Substitutions in a nanobody against a bacterial DUF488 domain-containing protein

The starting design was a nanobody (VHH), modelled against a bacterial DUF488 domain-containing protein.

Target sequence: MEVVIKRIYSNADAGDGARVLIDRLWPRGVRKEAAEIDLWLKSAAPSPELRTRWHADPAGHEPEHFAAFAAAYREELSQGEARDAVDQLVQLARNSKRLTLLYASRNETTNHAMVLRDAVLQRAAESGAELFSENLA

Starting nanobody: EVQLQASGGGLVQPGGSLRLSCAASGITDIIFKMSWYRQAPGKQREVVATISDGGRTKYQDSVEGRFTISRDMAKNTVYLQMNSLKPEDTAVYFCNALTVGVNVNYYWGQGTQVTVSS

Structure prediction before any mutation:
């Protein structure tokens, strides 16, 4: 399975597989009929409070500032609806040739989609290890 | 319990139209995608049309432009409008729902026969 991130403003490609929007707000300038998304999974996005805090930081893209955001976002993804959303994304990734996580942010190198992708991949690896343990017992 | 109730099949002449319906009940997980498949005698079951939760559609090449998949989100119902029907469209048509929750599940409706014959 493959999990990738892609800006929603980039053209959809046949190879994108399952196309899931993981922003809480609908992207500006994108008509819904033109978006070519399979699912809008708002519960996977950073909380409104975390998003506000991150966007208010003029140095948010500096490594230490982004690391702090990423740690807070990972904590959100370990609990509640965000945790369930990661599990749903793992299931979609296992059942698709590719899972493409769509986001609107202009910064392609420091964004919440990178953090979510890594969380999905880590959760998938943990689930696979648990399954193998039960089978060997 | 999840159930898919398909209806709308029948006998039509070439060039005719039919509309298939598939109502889903008992679903508690996300319905990621609903699809129509068909199976002609002696052939494998093949996907005809698909619609995802976000509204993205895909069609088999042989039906594109003639068939339209749509849904009513409030009723958890998917439709297949089949226009300009040809003898090669003769098959049993099945609806399918793919759901995502703790697990991924595929649910099948019972088939409805479509026969295109002069």
């Amino acid at each position: 399975m493959e999990v990738v991130i892609k800006r929603i403003y980039s053209n959809a490609d046949a190879g994108d597989g399952a196309r899931v929007l993981i922003d809480r707000l609908w992207p500006r300038g994108v008509r819904k009929e033109a978006a070519e998304i399979d699912l809008w999974l708002k519960s996977a996005a950073p909380s409104p409070e975390l998003r506000t805090r991150w966007h208010a930081d003029p140095a948010g893209h500096e490594p230490e500032h982004f690391a702090a955001f990423a740690a807070a976002y990972r904590e959100e993804l370990s609990q509640g609806e965000a945790r369930d959303a990661v599990d749903q994304l793992v299931q979609l990734a296992r059942n698709s040739k590719r899972l493409t996580l769509l986001y609107a942010s202009r910064n392609e190198t420091t964004n919440h989609a990178m953090v979510l992708r890594d969380a999905v991949l880590q959760r998938a690896a943990e689930s696979g290890a648990e399954l193998f343990s039960e089978n060997l017992a | 319990e999840v159930q898919l109730q398909a209806s709308g099949g029948g006998l039509v002449q070439p060039g005719g139209s039919l509309r298939l319906s598939c109502a889903a009940s008992g679903i508690t997980d996300i319905i990621f995608k609903m699809s129509w498949y068909r199976q002609a005698p002696g052939k494998q079951r093949e996907v005809v049309a698909t619609i995802s939760d976000g509204g993205r559609t895909k069609y088999q090449d042989s039906v594109e432009g003639r068939f339209t998949i749509s849904r009513d989100m409030a009723k958890n119902t998917v439709y297949l409008q089949m226009n300009s029907l040809k003898p090669e469209d003769t098959a049993v048509y099945f609806c399918n729902a793919l759901t995502v929750g703790v697990n991924v599940n595929y649910y099948w409706g019972q088939g409805t026969q479509v026969t295109v014959s002069s």

Every structure here was computed, and each reported effect rests on a prediction of the interface, not on a measurement. Numbering runs sequentially along each chain, not by an antibody scheme. Residues belong to the nanobody unless marked as the target's.

The nanobody sat across a target loop and a neighbouring helix. In CDR2, S52 hydrogen-bonded to target D38, R56 formed a salt bridge with it, and D53 and G54 paired with its backbone. In CDR1, I30 and F32 rested on target L39. CDR3 followed the helix, with V100, V102 and V104 meeting target Q88, Q91, L92 and N95. Each variant was built on the incumbent, the best design up to that point.

1. V100->Y and N103->L were made together in CDR3. V100 had packed against target Q88 and L92, while N103 only grazed target Q91. The predicted effect of the pair was much weaker binding, and the start remained the incumbent. The variant had no reliable placement on the target. Tyrosine may have been too bulky to lie against the helix, though the leucine could have contributed.

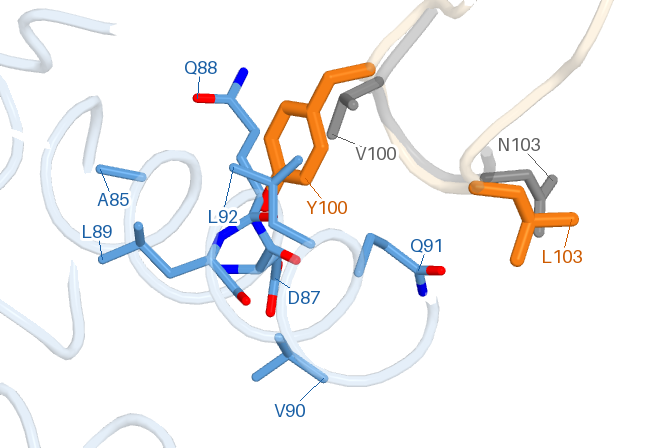
V100->Y and N103->L, laid onto the earlier pose near target Q88, Q91 and L92, with old side chains gray, new ones orange and target residues blue. Each close-up shows one of several predicted models, with close polar atoms joined by dashes; only those that persist from model to model count as bonds in the text.

2. S52->G removed a CDR2 side chain that had hydrogen-bonded to target D38 and packed against it. The prediction was a far worse binder, and the substitution was dropped. No dependable pose emerged. Glycine has no hydroxyl to offer the carboxylate and also loosens the backbone, either of which could have unsettled this loop.

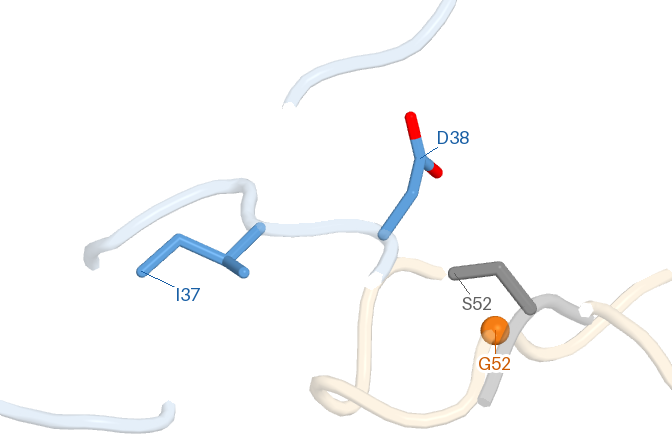
S52->G beside target I37 and D38.

3. R56->F was paired with V102->L. Besides its salt bridge, R56 had hydrogen-bonded to the backbone of target G17 and packed on target E36 and R19, despite sharing the latter's charge. V102 had made a backbone hydrogen bond to target Q91. With both made, recognition was expected to deteriorate, so neither was kept. F56 touched only target E36, and S52 lost its bond to target D38. L102 kept the backbone bond and reached target D87, while D53 gained a bond to the backbone of target W40. These gains apparently did not make up for the polar contacts lost around the aspartate.

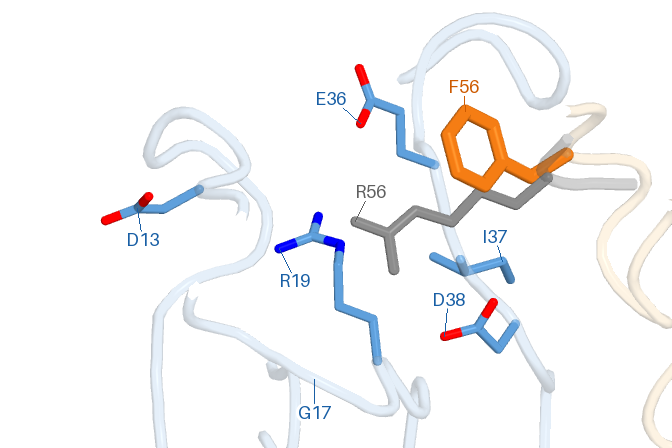
R56->F among target G17, R19, E36 and D38.

4. I30->E put an acid in CDR1 where isoleucine had packed on target L39. Binding was predicted to become much weaker, and the incumbent stayed. The model could not place the variant with confidence. A carboxylate is costly to strip of water, and a leucine neighbour probably offered nothing in return.

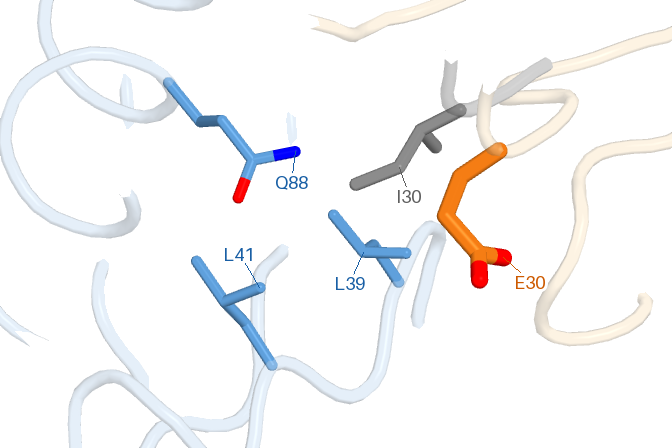
I30->E near target L39, L41 and Q88.

5. G54->F came with N103->T. G54 had contributed only its backbone bond to target D38, and N103 had lightly touched target Q91. The computed result was a better binder, which became the incumbent with both substitutions. F54 kept the backbone bond and packed against target W26, K32, I37, D38 and W40. S52 added a bond to the backbone of target D38, and R56 came against target I37. T103 remained peripheral. The ring seemed to fill a largely hydrophobic patch that glycine had left empty, making it the likelier cause, although it was never tested alone.

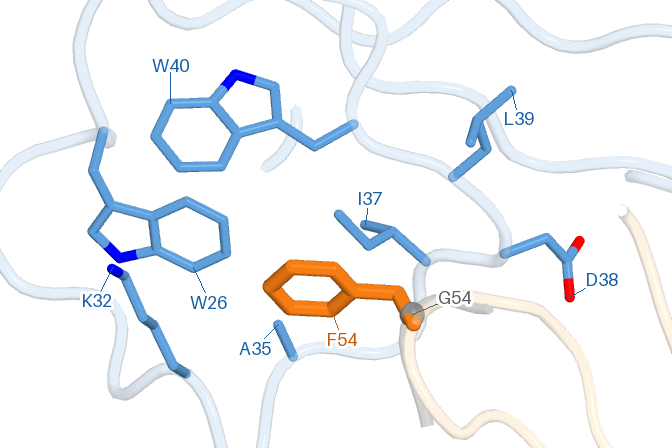
G54->F among target W26, K32, I37, D38 and W40.

6. I30->L and S52->R were combined. I30 lay by target L39, and S52 had bonded to both the side chain and backbone of target D38. In the model, recognition deteriorated sharply, and both were discarded. No convincing pose was found. Arginine complements aspartate in charge but may not have fitted the space serine occupied. The leucine's share could not be separated.

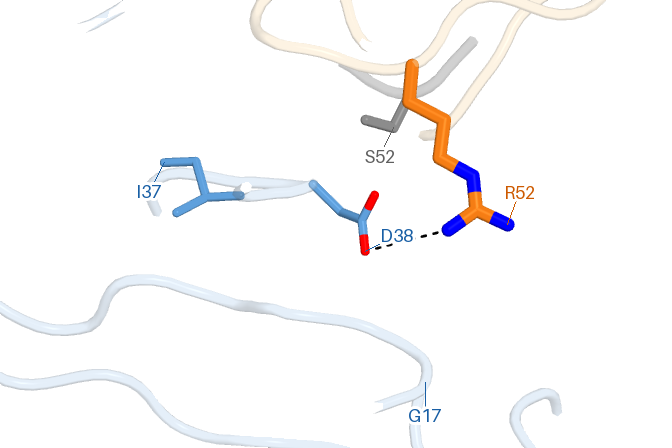
S52->R near target G17, I37 and D38.

7. Y106->D replaced a CDR3 tyrosine that only brushed target N95. Binding was predicted to be neither stronger nor weaker, so the incumbent kept Y106. D106 made no lasting contact with the target. At this stage the position apparently contributed too little for the swap to matter.

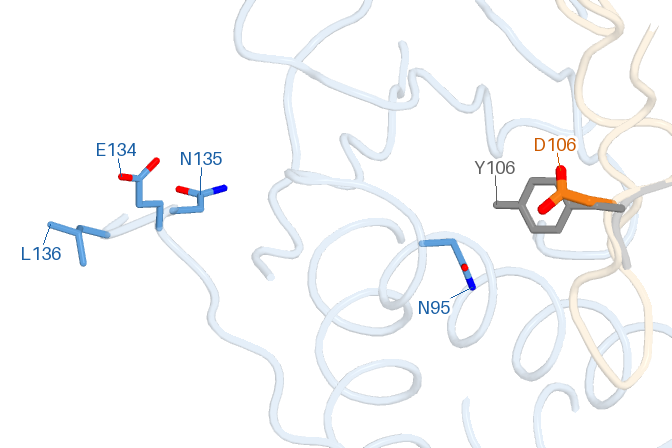
Y106->D near target N95, E134, N135 and L136.

8. S52->N was made with V100->L. S52 had held target D38, and V100 had packed on target Q88 and L92. The pair gave a much worse predicted binder and was not carried forward. N52 still bonded to target D38, but its bond to the target backbone now went to I37. D53 and F54 both lost their backbone pairing with target D38, and D53 left target L39. L100 retained only target L92. New packing of F54 on target L39 and R56 on target E36 suggested that CDR2 had shifted, perhaps pushed by the larger asparagine.

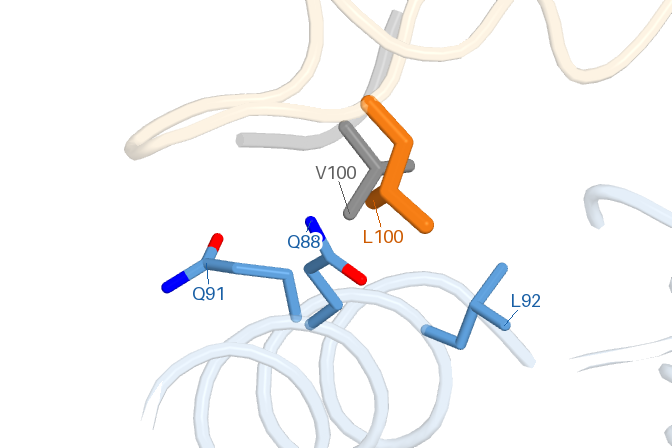
V100->L beside target Q88, Q91 and L92.

9. K33->R and V102->K were introduced together. K33, in CDR1, had no persistent target contact, and V102 by now only skimmed target Q91. Recognition was predicted to improve, and both passed into a new incumbent. R33 also stayed clear of the target, while K102 restored the backbone hydrogen bond to target Q91. Valine had made that same bond in the starting design, so the contacts did not explain why these side chains helped, or which mattered.

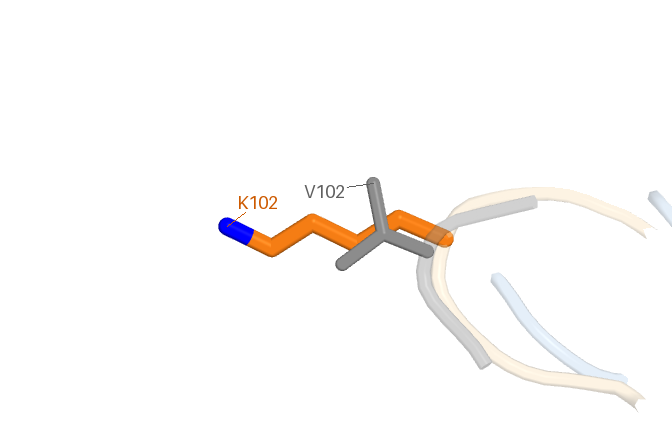
V102->K, with no target residue close enough to be drawn.

10. V104->S exchanged a CDR3 valine, packed against target Q91 and N95, for a small polar residue. The predicted effect was stronger binding, and this variant took over as the incumbent. S104 hydrogen-bonded to both target residues, added a bond from its backbone to target Q91, and still packed against that glutamine. Elsewhere, packing was gained between I30 and target L39, R56 and target D38, and L98 and target N95. A short hydroxyl side chain probably suited the helix's amides better than valine, whose side chain cannot hydrogen-bond.

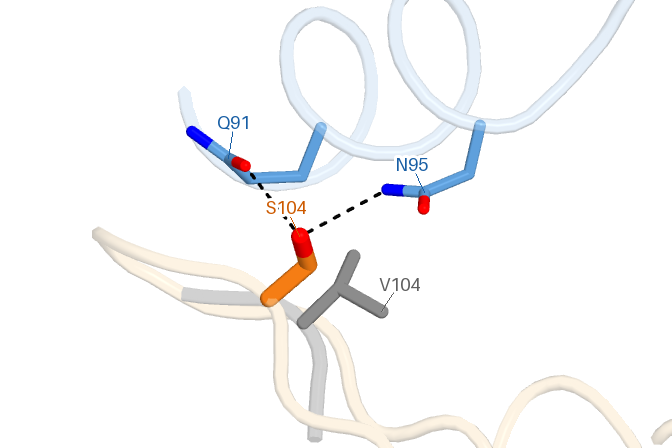
V104->S beside target Q91 and N95.

11. S52->Y was paired with T103->R. S52 had been bonded to target D38, while T103 hardly touched target Q91. The outcome was a far worse binder by prediction, leaving the incumbent unchanged. The variant found no settled pose. Tyrosine has a hydroxyl too, but carries it far out on a ring. Although R103 could have played a part, the result fitted a need for serine's short reach at position 52.

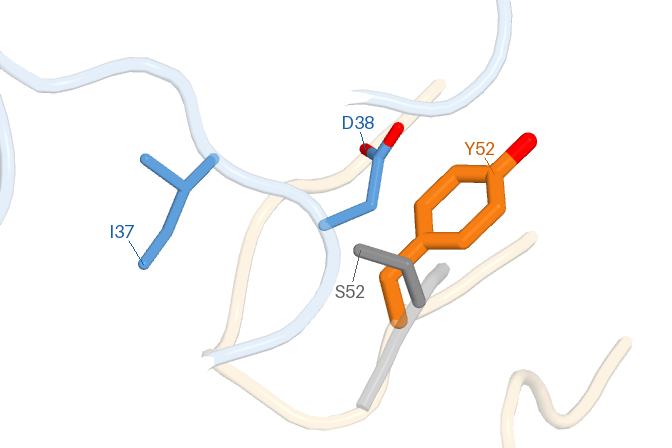
S52->Y beside target I37 and D38.

12. F32->K and G101->L altered CDR1 and CDR3. F32 had packed on target A18, D38, L39 and L92, and G101 had grazed target D87, Q88 and Q91. With these made, recognition was expected to deteriorate severely, and neither was retained. No trustworthy complex was obtained. Lysine would have brought a charge into a mostly nonpolar site, and leucine may have crowded the helix, so either could have been responsible.

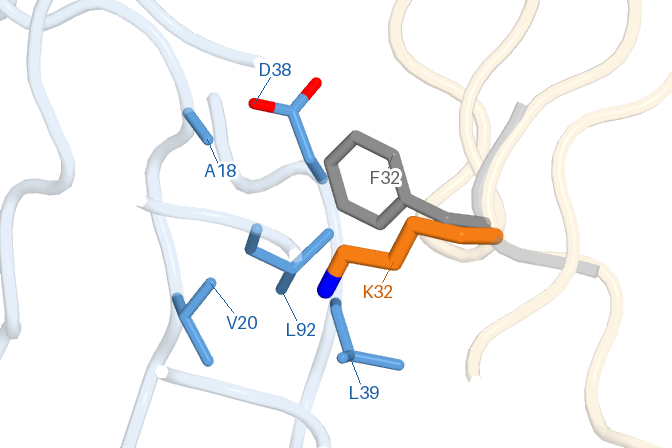
F32->K, laid onto the earlier pose among target A18, V20, D38, L39 and L92.

13. I30->V accompanied S104->Q. I30 had packed on target L39, and S104 had bonded to target Q91 and N95. Predicted binding became much weaker, so the incumbent stood. V30 only brushed target L39 and Q88. Q104 packed on target Q91 but lost serine's hydrogen bonds, and Y106 lost the packing it had by then acquired on target N95. Valine seemed too short and glutamine too long, though their effects were not separated.

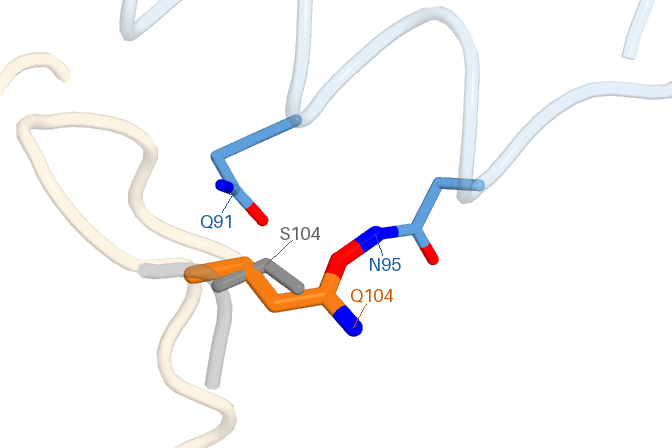
S104->Q beside target Q91 and N95.

14. F32->V was combined with D53->S. F32 had spanned target A18, D38, L39 and L92, while D53 had paired with the backbone of target D38 and packed on target L39. The model gave a far worse binder, and both were set aside. V32 reached only target L92. S53 hydrogen-bonded to the backbone of target D38, but without the former backbone-to-backbone pairing. Neither smaller residue packed on target L39, which plausibly accounted for part of the loss.

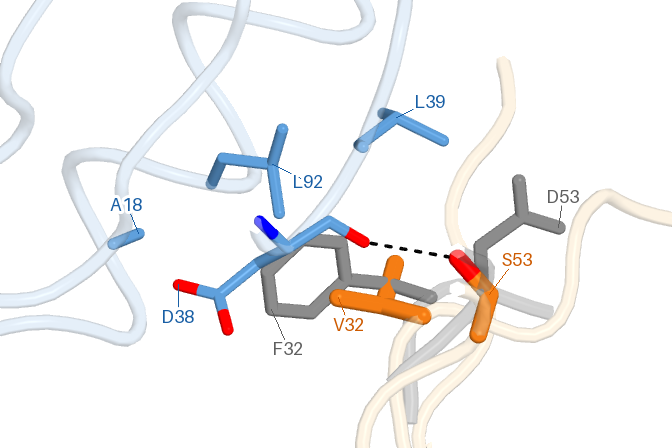
F32->V and D53->S near target A18, D38, L39 and L92.

15. V100->I and S104->D were made in CDR3. V100 had packed on target Q88, Q91 and L92, and S104 had bonded to target Q91 and N95. Recognition was computed to deteriorate, and the incumbent was retained. I100 preserved valine's contacts. D104 kept the backbone bond to target Q91 and a bond to target N95, but lost the side-chain bond to the glutamine, and I30 slipped off target L39. Unlike serine, a charged aspartate side chain cannot donate a hydrogen bond, which may have mattered, though isoleucine's extra bulk was not ruled out.

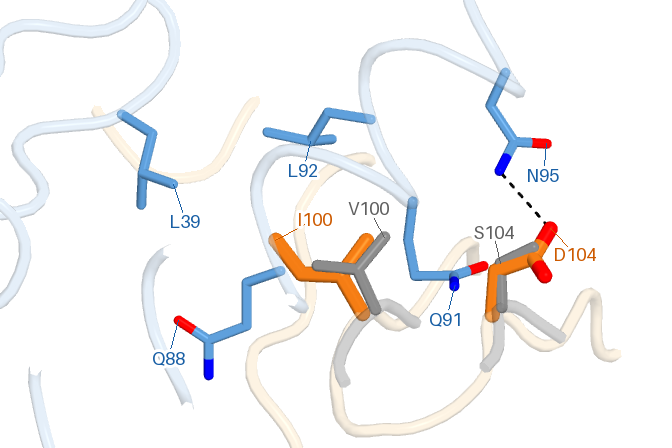
V100->I and S104->D near target L39, Q88, Q91, L92 and N95.

The best design overall was variant 10, carrying K33->R, G54->F, V102->K, N103->T and V104->S. It was predicted to bind far better than the start, with a confidently modelled interface.

Final nanobody: EVQLQASGGGLVQPGGSLRLSCAASGITDIIFRMSWYRQAPGKQREVVATISDFGRTKYQDSVEGRFTISRDMAKNTVYLQMNSLKPEDTAVYFCNALTVGKTSNYYWGQGTQVTVSS

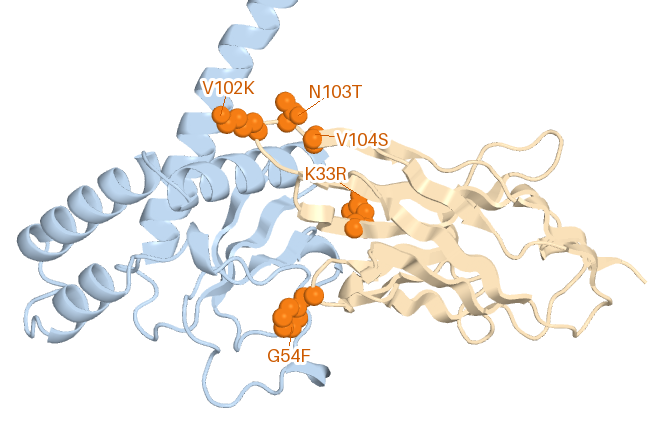
The final complex, with the target pale blue, the nanobody pale orange and side chains that differ from the start as orange spheres.

The predictions favored a close polar grip on target D38, with serine at 52, arginine at 56 and intact backbone pairing from 53 and 54. Around it they favored hydrophobic cover: an aromatic ring at 54 against target W26, I37 and W40, and isoleucine at 30 and phenylalanine at 32 over target L39. Along the target helix, they favored compact valine at 100 against L92 and a small hydroxyl at 104 between Q91 and N95. R33, K102 and T103 came along in improved variants without clear side-chain roles, and position 106 tolerated aspartate before it engaged target N95. They disfavored any tested replacement of S52, charged or smaller residues at 30 and 32, loss of the salt bridge at 56, and larger residues at 100 and 104. Of these, only S52->G and I30->E were tested alone, so the other cautions were inferred from pairs.